# Tuning a nanobody against Vibrio HxsD

The starting design was a 118-residue nanobody set against the helices of HxsD, a His-Xaa-Ser system protein from Vibrio. Every structure and outcome here was computed, with binding effects predicted from modelled interfaces and never measured.

Target sequence, possibly a single domain: MCICNEEVEFDSRIFSKEAVLKACYDAALLATYEVRMTDGQIIVTFSPKSRDIASSDICDQIKTSVIDYQLREKIFEQTHNLKETLVKAALNEAGIK

Starting nanobody: QVQLQESGGGLVQAGGSLRLSCAGSGRTDGIALMAWFRQAPGKEREFVSSIYLGTGRTVYRDSVKGRFTIARDNAANAVYLQMNSLKPEDTAVYYCAAGWSGSLVVYWGQGTQVTVSS

Here is the predicted structure of the unmutated complex.
């Protein structure tokens, strides 16, 4: 759940720490940030690098980027698993173990 | 390696328009975010605008909202900054920056001068 007021929270059972960190790295040009873990939540606290950058814009950028990185992780896992399945099937067809 | 080249700078009267372009070459497929910064003489480099290439989401500093528009070229390695209603305080060297996906690595261009006369 997001509170667009210089803090945003992500459920760690849904979002990986890796996805959150990558999103923060992408936002580092716009904001400073701290990431912490507590009670099943990943909490990002951020400060705009300029008062002329709206905190809501940074919050939206981080949220959108986290979702994007989490989706990429799921696609990678599914593609990797499919590739392994196809390699195993090809090896079985050729009689190689 | 990513190399960035800005173009489109120049001298313009207050109220006028310029369009800056930033072309990337090299390994551009890993760029997540493109941004414009500017630096006036004697001042620190400051954020102007950014675009997240995955979704097209844009961010602007408040002082340029409604006057500047950042957009990507669908060829995927170039961005533009359309600057309308220019003011003397917009005078600066404008730098293009590219943030590598999921990291703190940032590539910078050499800059292009924008001068707005009153």
């Amino acid at each position: 759940m997001c509170i667009c007021n210089e803090e945003v929270e992500f459920d760690s059972r849904i979002f990986s720490k890796e996805a959150v960190l990558k999103a923060c790295y992408d936002a580092a040009l716009l904001a400073t940030y701290e990431v912490r873990m507590t009670d099943g939540q990943i909490i990002v606290t951020f400060s705009p690098k300029s008062r002329d950058i709206a905190s809501s814009d940074i919050c939206d950028q981080i949220k959108t980027s986290v979702i994007d990185y989490q989706l990429r992780e799921k696609i990678f896992e599914q593609t990797h698993n499919l590739k392994e399945t196809l390699v195993k099937a090809a090896l079985n067809e050729a009689g190689i173990k | 390696q990513v190399q960035l080249q800005e173009s489109g700078g120049g001298l313009v009267q207050a109220g006028g328009s310029l369009r800056l372009s930033c072309a990337g070459s090299g390994r551009t497929d890993g760029i997540a975010l493109m941004a414009w910064f500017r630096q006036a003489p004697g001042k620190e480099r400051e954020f102007v605008s950014s675009i997240y290439l995955g979704t097209g989401r844009t961010v602007y500093r408040d002082s340029v909202k409604g006057r500047f528009t950042i957009a990507r070229d669908n060829a995927a390695n170039a961005v533009y900054l359309q600057m309308n209603s220019l003011k003397p305080e917009d005078t600066a060297v404008y730098y293009c920056a590219a943030g590598w996906s999921g990291s703190l690595v940032v590539y910078w261009g050499q800059g292009t001068q924008v001068t707005v006369s009153s």

Numbering is sequential along each chain, with no antibody scheme. The nanobody's CDR3 lay against target Y25, D26, L29 and Y69, while CDR2 crossed the helix carrying Q61, T64, S65 and D68. Framework residues F37 and F47 covered target L29, L30 and I53, and framework R61 and K65 formed salt bridges with target D52 and D57.

A script chose the mutations, always on the nanobody and always building on the running best.

## Round 1: Y52K and T55L

In CDR2, Y52 packed against target Q61 and S65 and hydrogen-bonded to D68, while T55 rested on target T64. The variant ranked far worse, with no reliable binding pose. Losing a ring and both hydroxyls may have spoiled the fit to this polar helix.

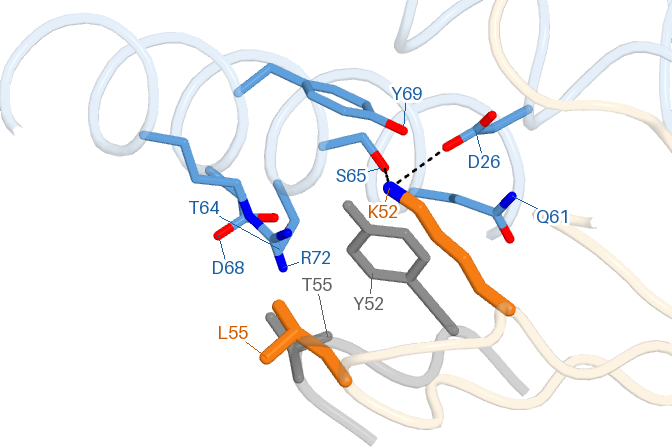
Y52K and T55L near target Q61, T64, S65 and D68, with old side chains gray, new ones orange and target residues blue. Only one of the repeated predictions is pictured each time, with dashes for its possible hydrogen bonds; only those that persist from model to model count as bonds in the text.

## Round 2: L33K and W100S

L33 in CDR1 leaned on target L29, and W100 in CDR3 grazed target D26. The result was a large predicted loss and an uncertain pose. Lysine may be costly beside a hydrophobic leucine, or the tryptophan may have supported its own loop.

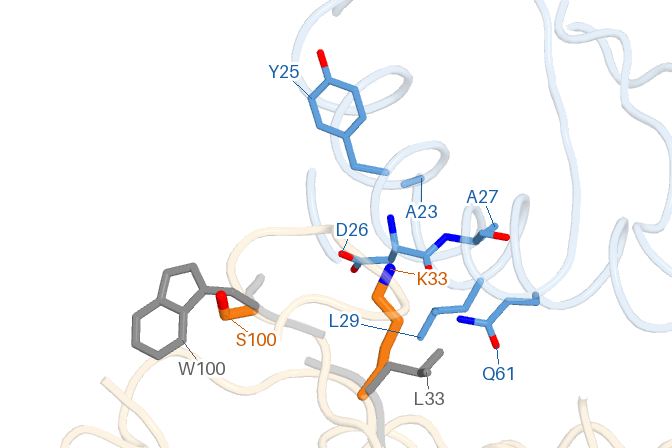
L33K and W100S overlaid on the earlier pose, near target Y25, D26 and L29.

## Round 3: Y52F and S101L

Both original side chains made hydrogen bonds, Y52 to target D68 and CDR3's S101 to target Y69. This pair ranked far worse and could not be placed with confidence. Each mutation removed a bonding hydroxyl, so either could be responsible.

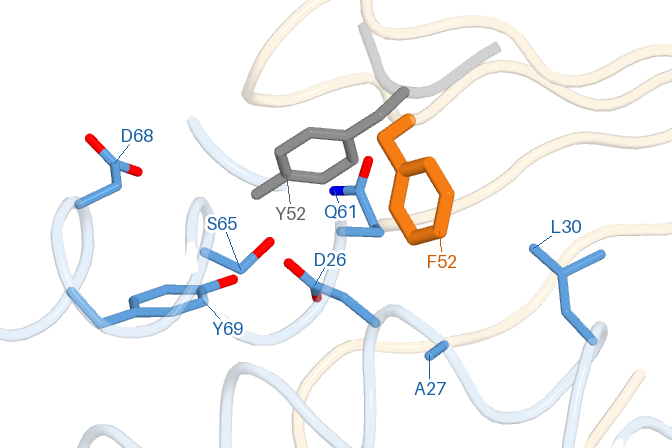
Y52F beside target Q61, S65 and D68.

## Round 4: Y52K and L104W

Y52 lay along target Q61, S65 and D68, and L104 in CDR3 packed against target Y25. The design ranked worse.

K52 formed a salt bridge with target D26, and W104 stayed on Y25. Nanobody A32 and L33 gained packing, but F37, T55 and V59 lost theirs, and nanobody E46 came close to the like-charged target D52. The salt bridge apparently did not pay for this rearrangement.

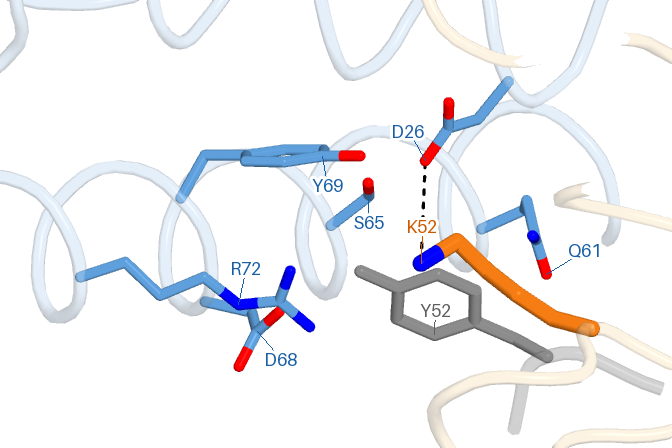
Y52K among target D26, S65 and D68.

## Round 5: R57S and S101K

R57 in CDR2 lay across target D60 and Q61 and hydrogen-bonded to T64, while S101 bonded to target Y69. A large predicted loss followed, with no dependable pose. Serine would cover less of the helix than arginine, and lysine might be repelled by target R72.

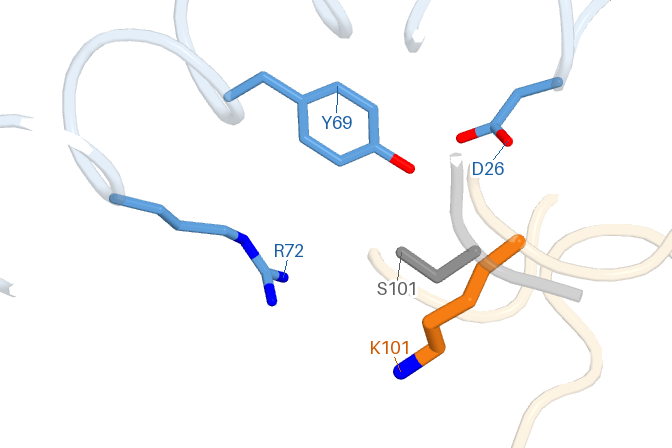
S101K near target D26, Y69 and R72.

## Round 6: A35I and L104W

A35 in CDR1 only brushed target L29, and L104 sat on target Y25. The variant ranked far worse, its pose unresolved. W104 had been accommodated in round 4, which casts some suspicion on isoleucine crowding the space around position 35.

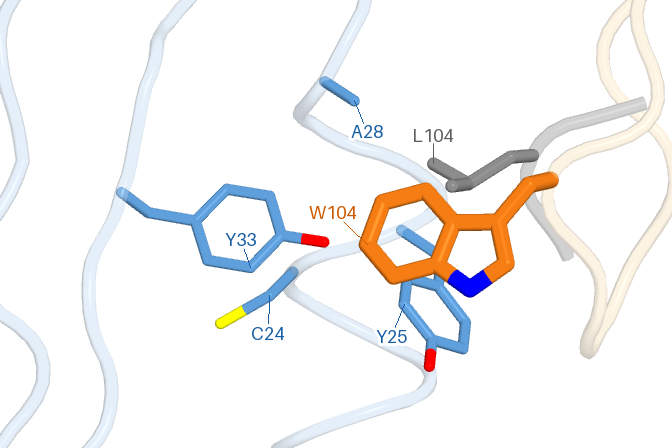
L104W overlaid on the earlier pose, near target Y25, A28 and Y33.

## Round 7: R57L and L104H

R57 contacted target D60, Q61 and T64, and L104 packed against target Y25. This design ranked better and became the running best, carrying both mutations forward.

L57 kept the packing on D60 and Q61 but gave up the bond to T64, and nanobody Y52 eased off Q61. H104 held on to Y25 and added a hydrogen bond to target Y33. Histidine's ability to pack and bond at once may have helped, though the leucine could equally deserve credit.

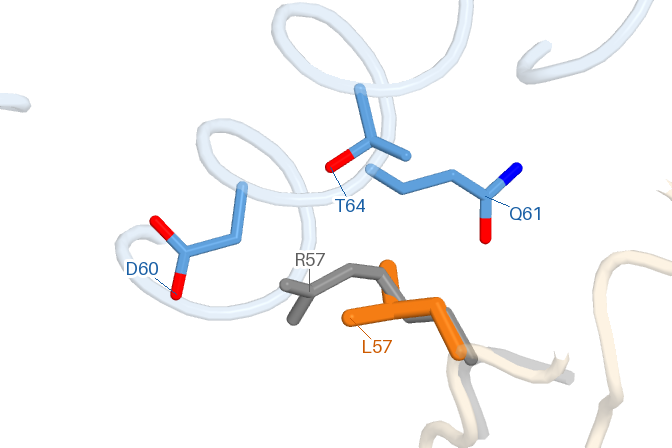
R57L against target D60, Q61 and T64.

## Round 8: L33G and V106I

L33 now lightly touched target D26, L29, L30 and Q61, while V106 in CDR3 packed on target L29. The pair ranked far worse, without a trustworthy pose. Glycine may have left a hollow amid those residues, although the larger isoleucine cannot be cleared.

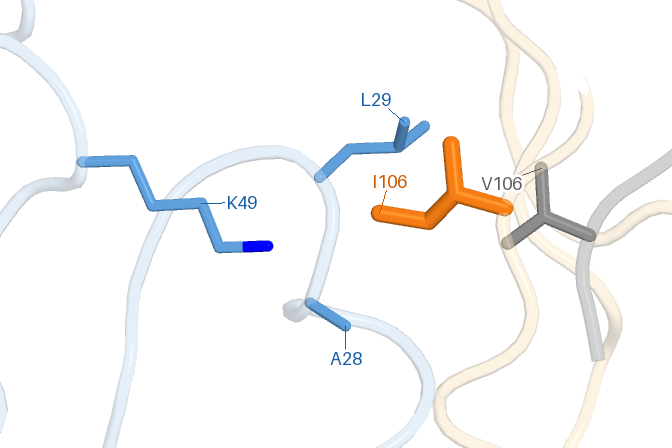
V106I near target A28, L29 and K49.

## Round 9: V59R and S103R

V59 in CDR2 nestled against target L30 and D57, and S103 in CDR3 skimmed target Y25 and D26. The predicted loss was large, and no clear pose emerged. Despite the nearby aspartates, arginine may be too bulky for one or both sites.

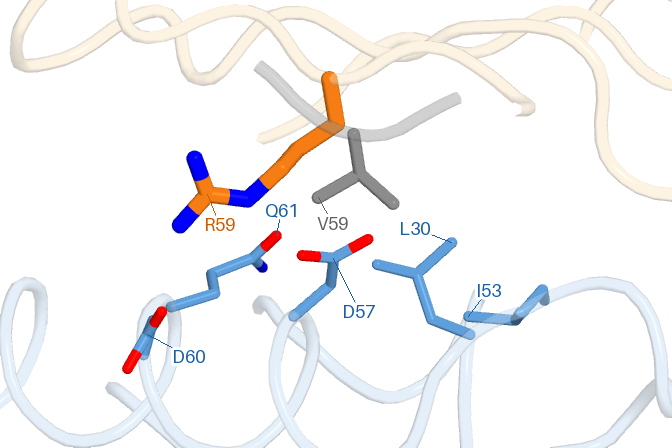
V59R near target L30, I53 and D57.

## Round 10: A32G and Y52R

A32 in CDR1 made faint contact with target D26 and Y69, while Y52 packed against and hydrogen-bonded to target S65 and D68. The variant ranked worse.

G32 made no steady contact. R52 kept S65 and formed salt bridges with target D26 and D68, but approached the positive target R72. Nanobody H104 also lost its hold on target Y25 and Y33. As in round 4, new charge pairing seems to have come at a cost elsewhere.

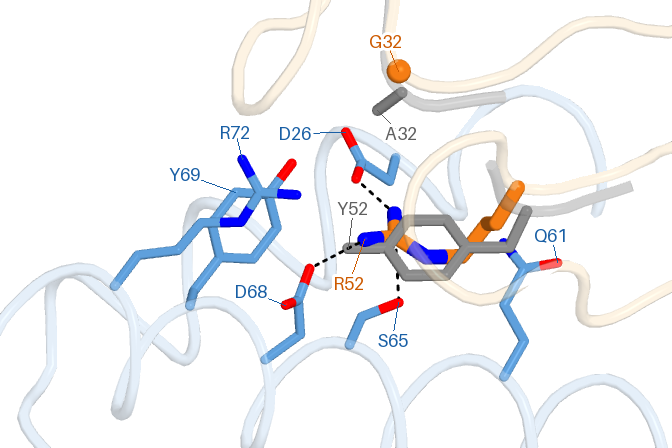
Y52R and A32G near target D26, S65, D68 and R72.

## Round 11: A32V and G102F

A32 sat at the fringe of target D26 and Y69, and CDR3's G102 hydrogen-bonded to both through its backbone. This design ranked far worse and had no convincing pose. Glycine lets a backbone approach closely, and a phenyl ring would plausibly prevent that.

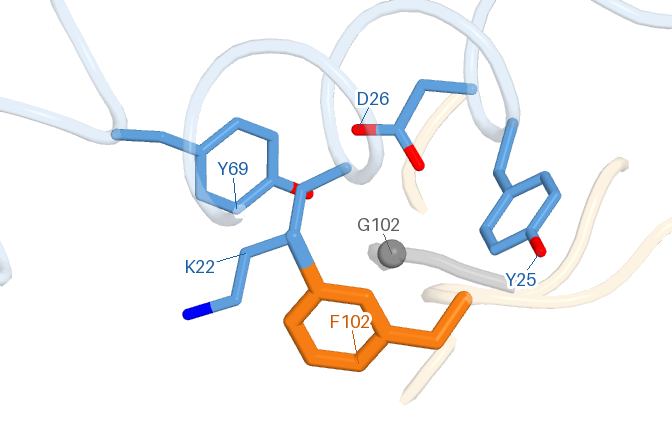
G102F among target K22, Y25, D26 and Y69.

## Round 12: V59R and S101L

V59 packed against target L30 and D57, and S101 bonded to target Y69. The outcome was a large predicted loss with an unsettled pose. Both mutations had appeared in earlier losing pairs, so lost packing and a lost hydrogen bond remained equally plausible causes.

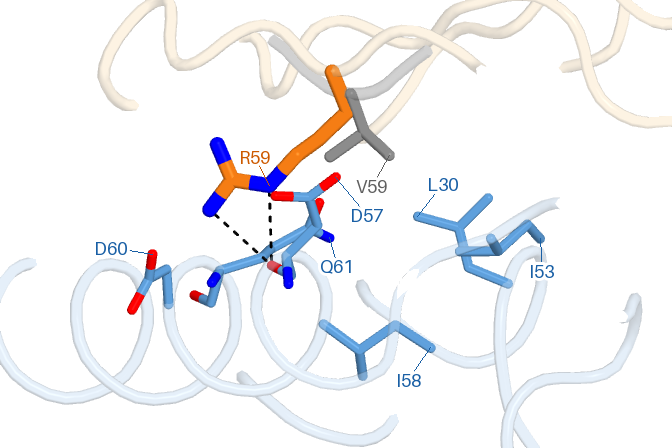
V59R beside target L30, D57 and Q61.

## Round 13: S50D and V59T

S50 in CDR2 just reached target L30 and Q61, and V59 also lay against L30. The pair ranked far worse, and its placement was uncertain. Threonine nearly matches valine in shape, so added polarity beside that leucine, from either mutation, is a reasonable suspect.

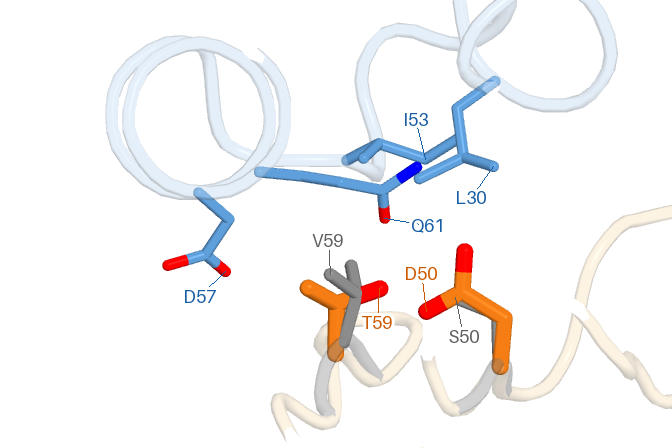
V59T and S50D overlaid on the earlier pose, near target L30, D57 and Q61.

## Round 14: L33Y and G102N

L33 loosely bordered target D26, L29, L30 and Q61, while the G102 backbone bonded to target D26 and Y69. A large loss was predicted, with no firm pose. Both replacements added bulk where there may be little room.

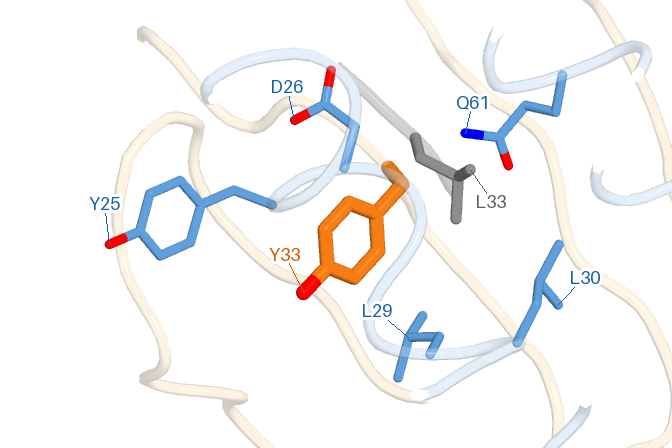
L33Y among target D26, L29, L30 and Q61.

## Round 15: G54P and S103T

G54 in CDR2 grazed target D68 and R72, and S103 did the same with target Y25 and D26. The variant ranked better, and both mutations passed into the new running best.

P54 and T103 remained marginal contacts, so their own interactions do not explain the gain. However, nanobody L33 resumed packing on target L29, and Y52 moved its packing and hydrogen bond from target D68 to D26. Proline and threonine both restrict the backbone and may have reshaped or steadied their loops.

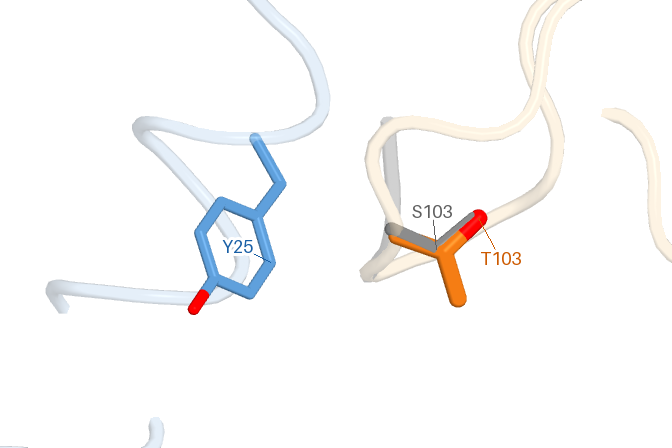
S103T next to target Y25.

## Round 16: H104L and V106E

H104 packed against target Y25 and bonded to target Y33, while V106 rested on target L29. The design ranked about level, and the running best stood.

L104 kept Y25 but lost the hydrogen bond, and E106 scarcely reached L29. Unless the mutations offset each other, neither lost interaction was essential, which tempers the case for histidine in round 7.

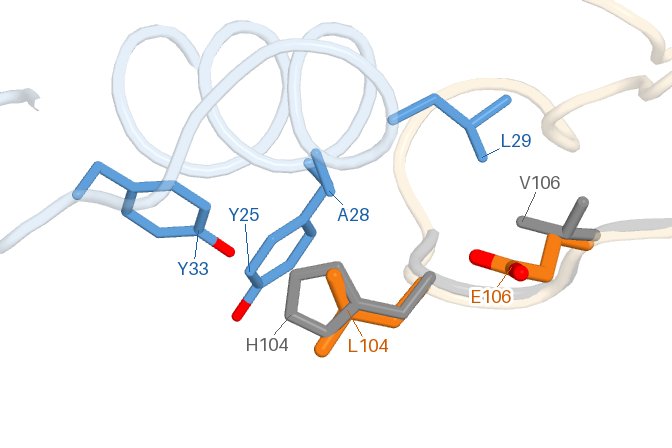
H104L and V106E near target Y25, L29 and Y33.

## Round 17: L57E and T103F

L57 covered target D60 and Q61, and T103 lightly met target Y25 and D26. This pair ranked far worse, lacking a credible pose. Glutamate could be repelled by target D57 and D60, and phenylalanine could crowd CDR3, as arginine may have done there.

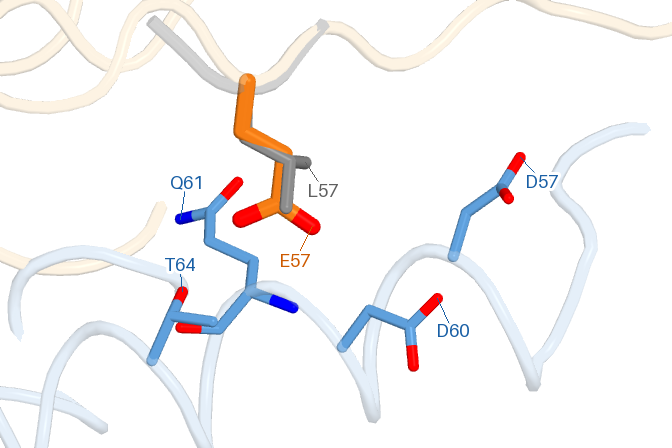
L57E overlaid on the earlier pose, near target D57, D60 and Q61.

## Round 18: Y52F and G102Y

Y52 now packed against target D26, Q61 and S65, bonding to D26 and S65, while G102 bonded to target D26 and Y69. The prediction was a large loss, with the pose in doubt. Removing one hydroxyl and adding bulk at the glycine may have disturbed D26 from both sides.

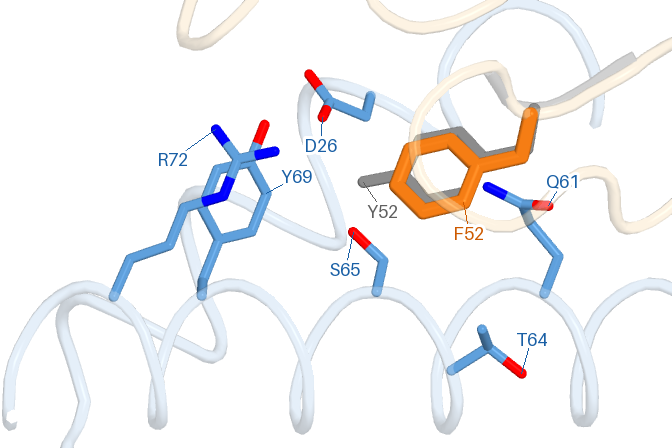
Y52F near target D26, Q61 and S65.

## Round 19: L33I and L57P

L33 packed on target L29, and L57 on target D60 and Q61. The pair brought a predicted gain and became the running best.

I33 only lightly touched target D26, L29, L30 and Q61. P57 packed against target Q61 and T64, and nanobody T55 gained a hydrogen bond to T64 and packing on D68. Proline may have settled CDR2 against the helix, though its effect was not separated from isoleucine's.

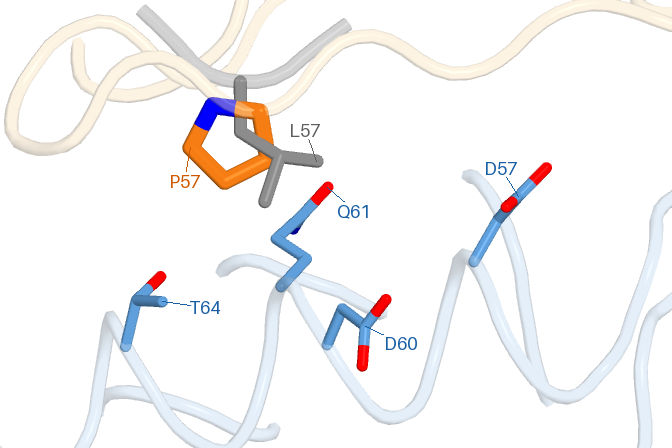
L57P beside target D60, Q61 and T64.

## What this target wants from a binder

The round 19 design was the best overall, ranking far better than the start with a confidently predicted interface. It carried L33I, G54P, R57P, S103T and L104H.

Final nanobody: QVQLQESGGGLVQAGGSLRLSCAGSGRTDGIAIMAWFRQAPGKEREFVSSIYLPTGPTVYRDSVKGRFTIARDNAANAVYLQMNSLKPEDTAVYYCAAGWSGTHVVYWGQGTQVTVSS

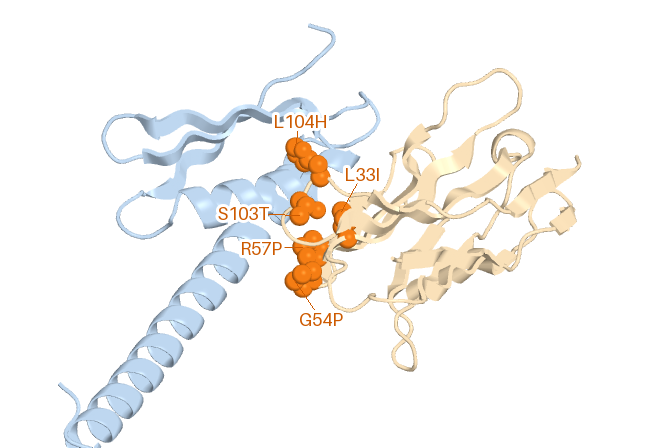
The final complex, with the target pale blue, the nanobody pale orange and side chains that differ from the start as orange spheres.

Mutations always came in pairs, so each preference is an inference. The predictions favor hydrophobic cover for target L29, L30 and I53, supplied by nanobody F37 and F47, with leucine or isoleucine at 33. Framework R61 and K65 paired with target D52 and D57, and nanobody D62 made a backbone bond to D52 despite their like charges, but these framework positions were never varied.

In CDR2, the predictions favor tyrosine at 52 for packing and bonding to target D26 and S65, threonine at 55 for target T64, and valine at 59 against target D57. Proline suited 54, and leucine or proline suited 57 over target Q61.

In CDR3, they favor serine at 101 and glycine at 102 for hydrogen bonds to target Y69 and D26, a small residue at 103, and histidine or leucine at 104 against target Y25. Position 106 appeared able to give up its packing.

They argue against bulk at nanobody positions 35 and 101 to 103, and against added polarity beside target L29 and L30 at 33, 50 or 59. Acidic as this surface is, no variant that introduced lysine or arginine ranked better, even when the modelled salt bridges formed.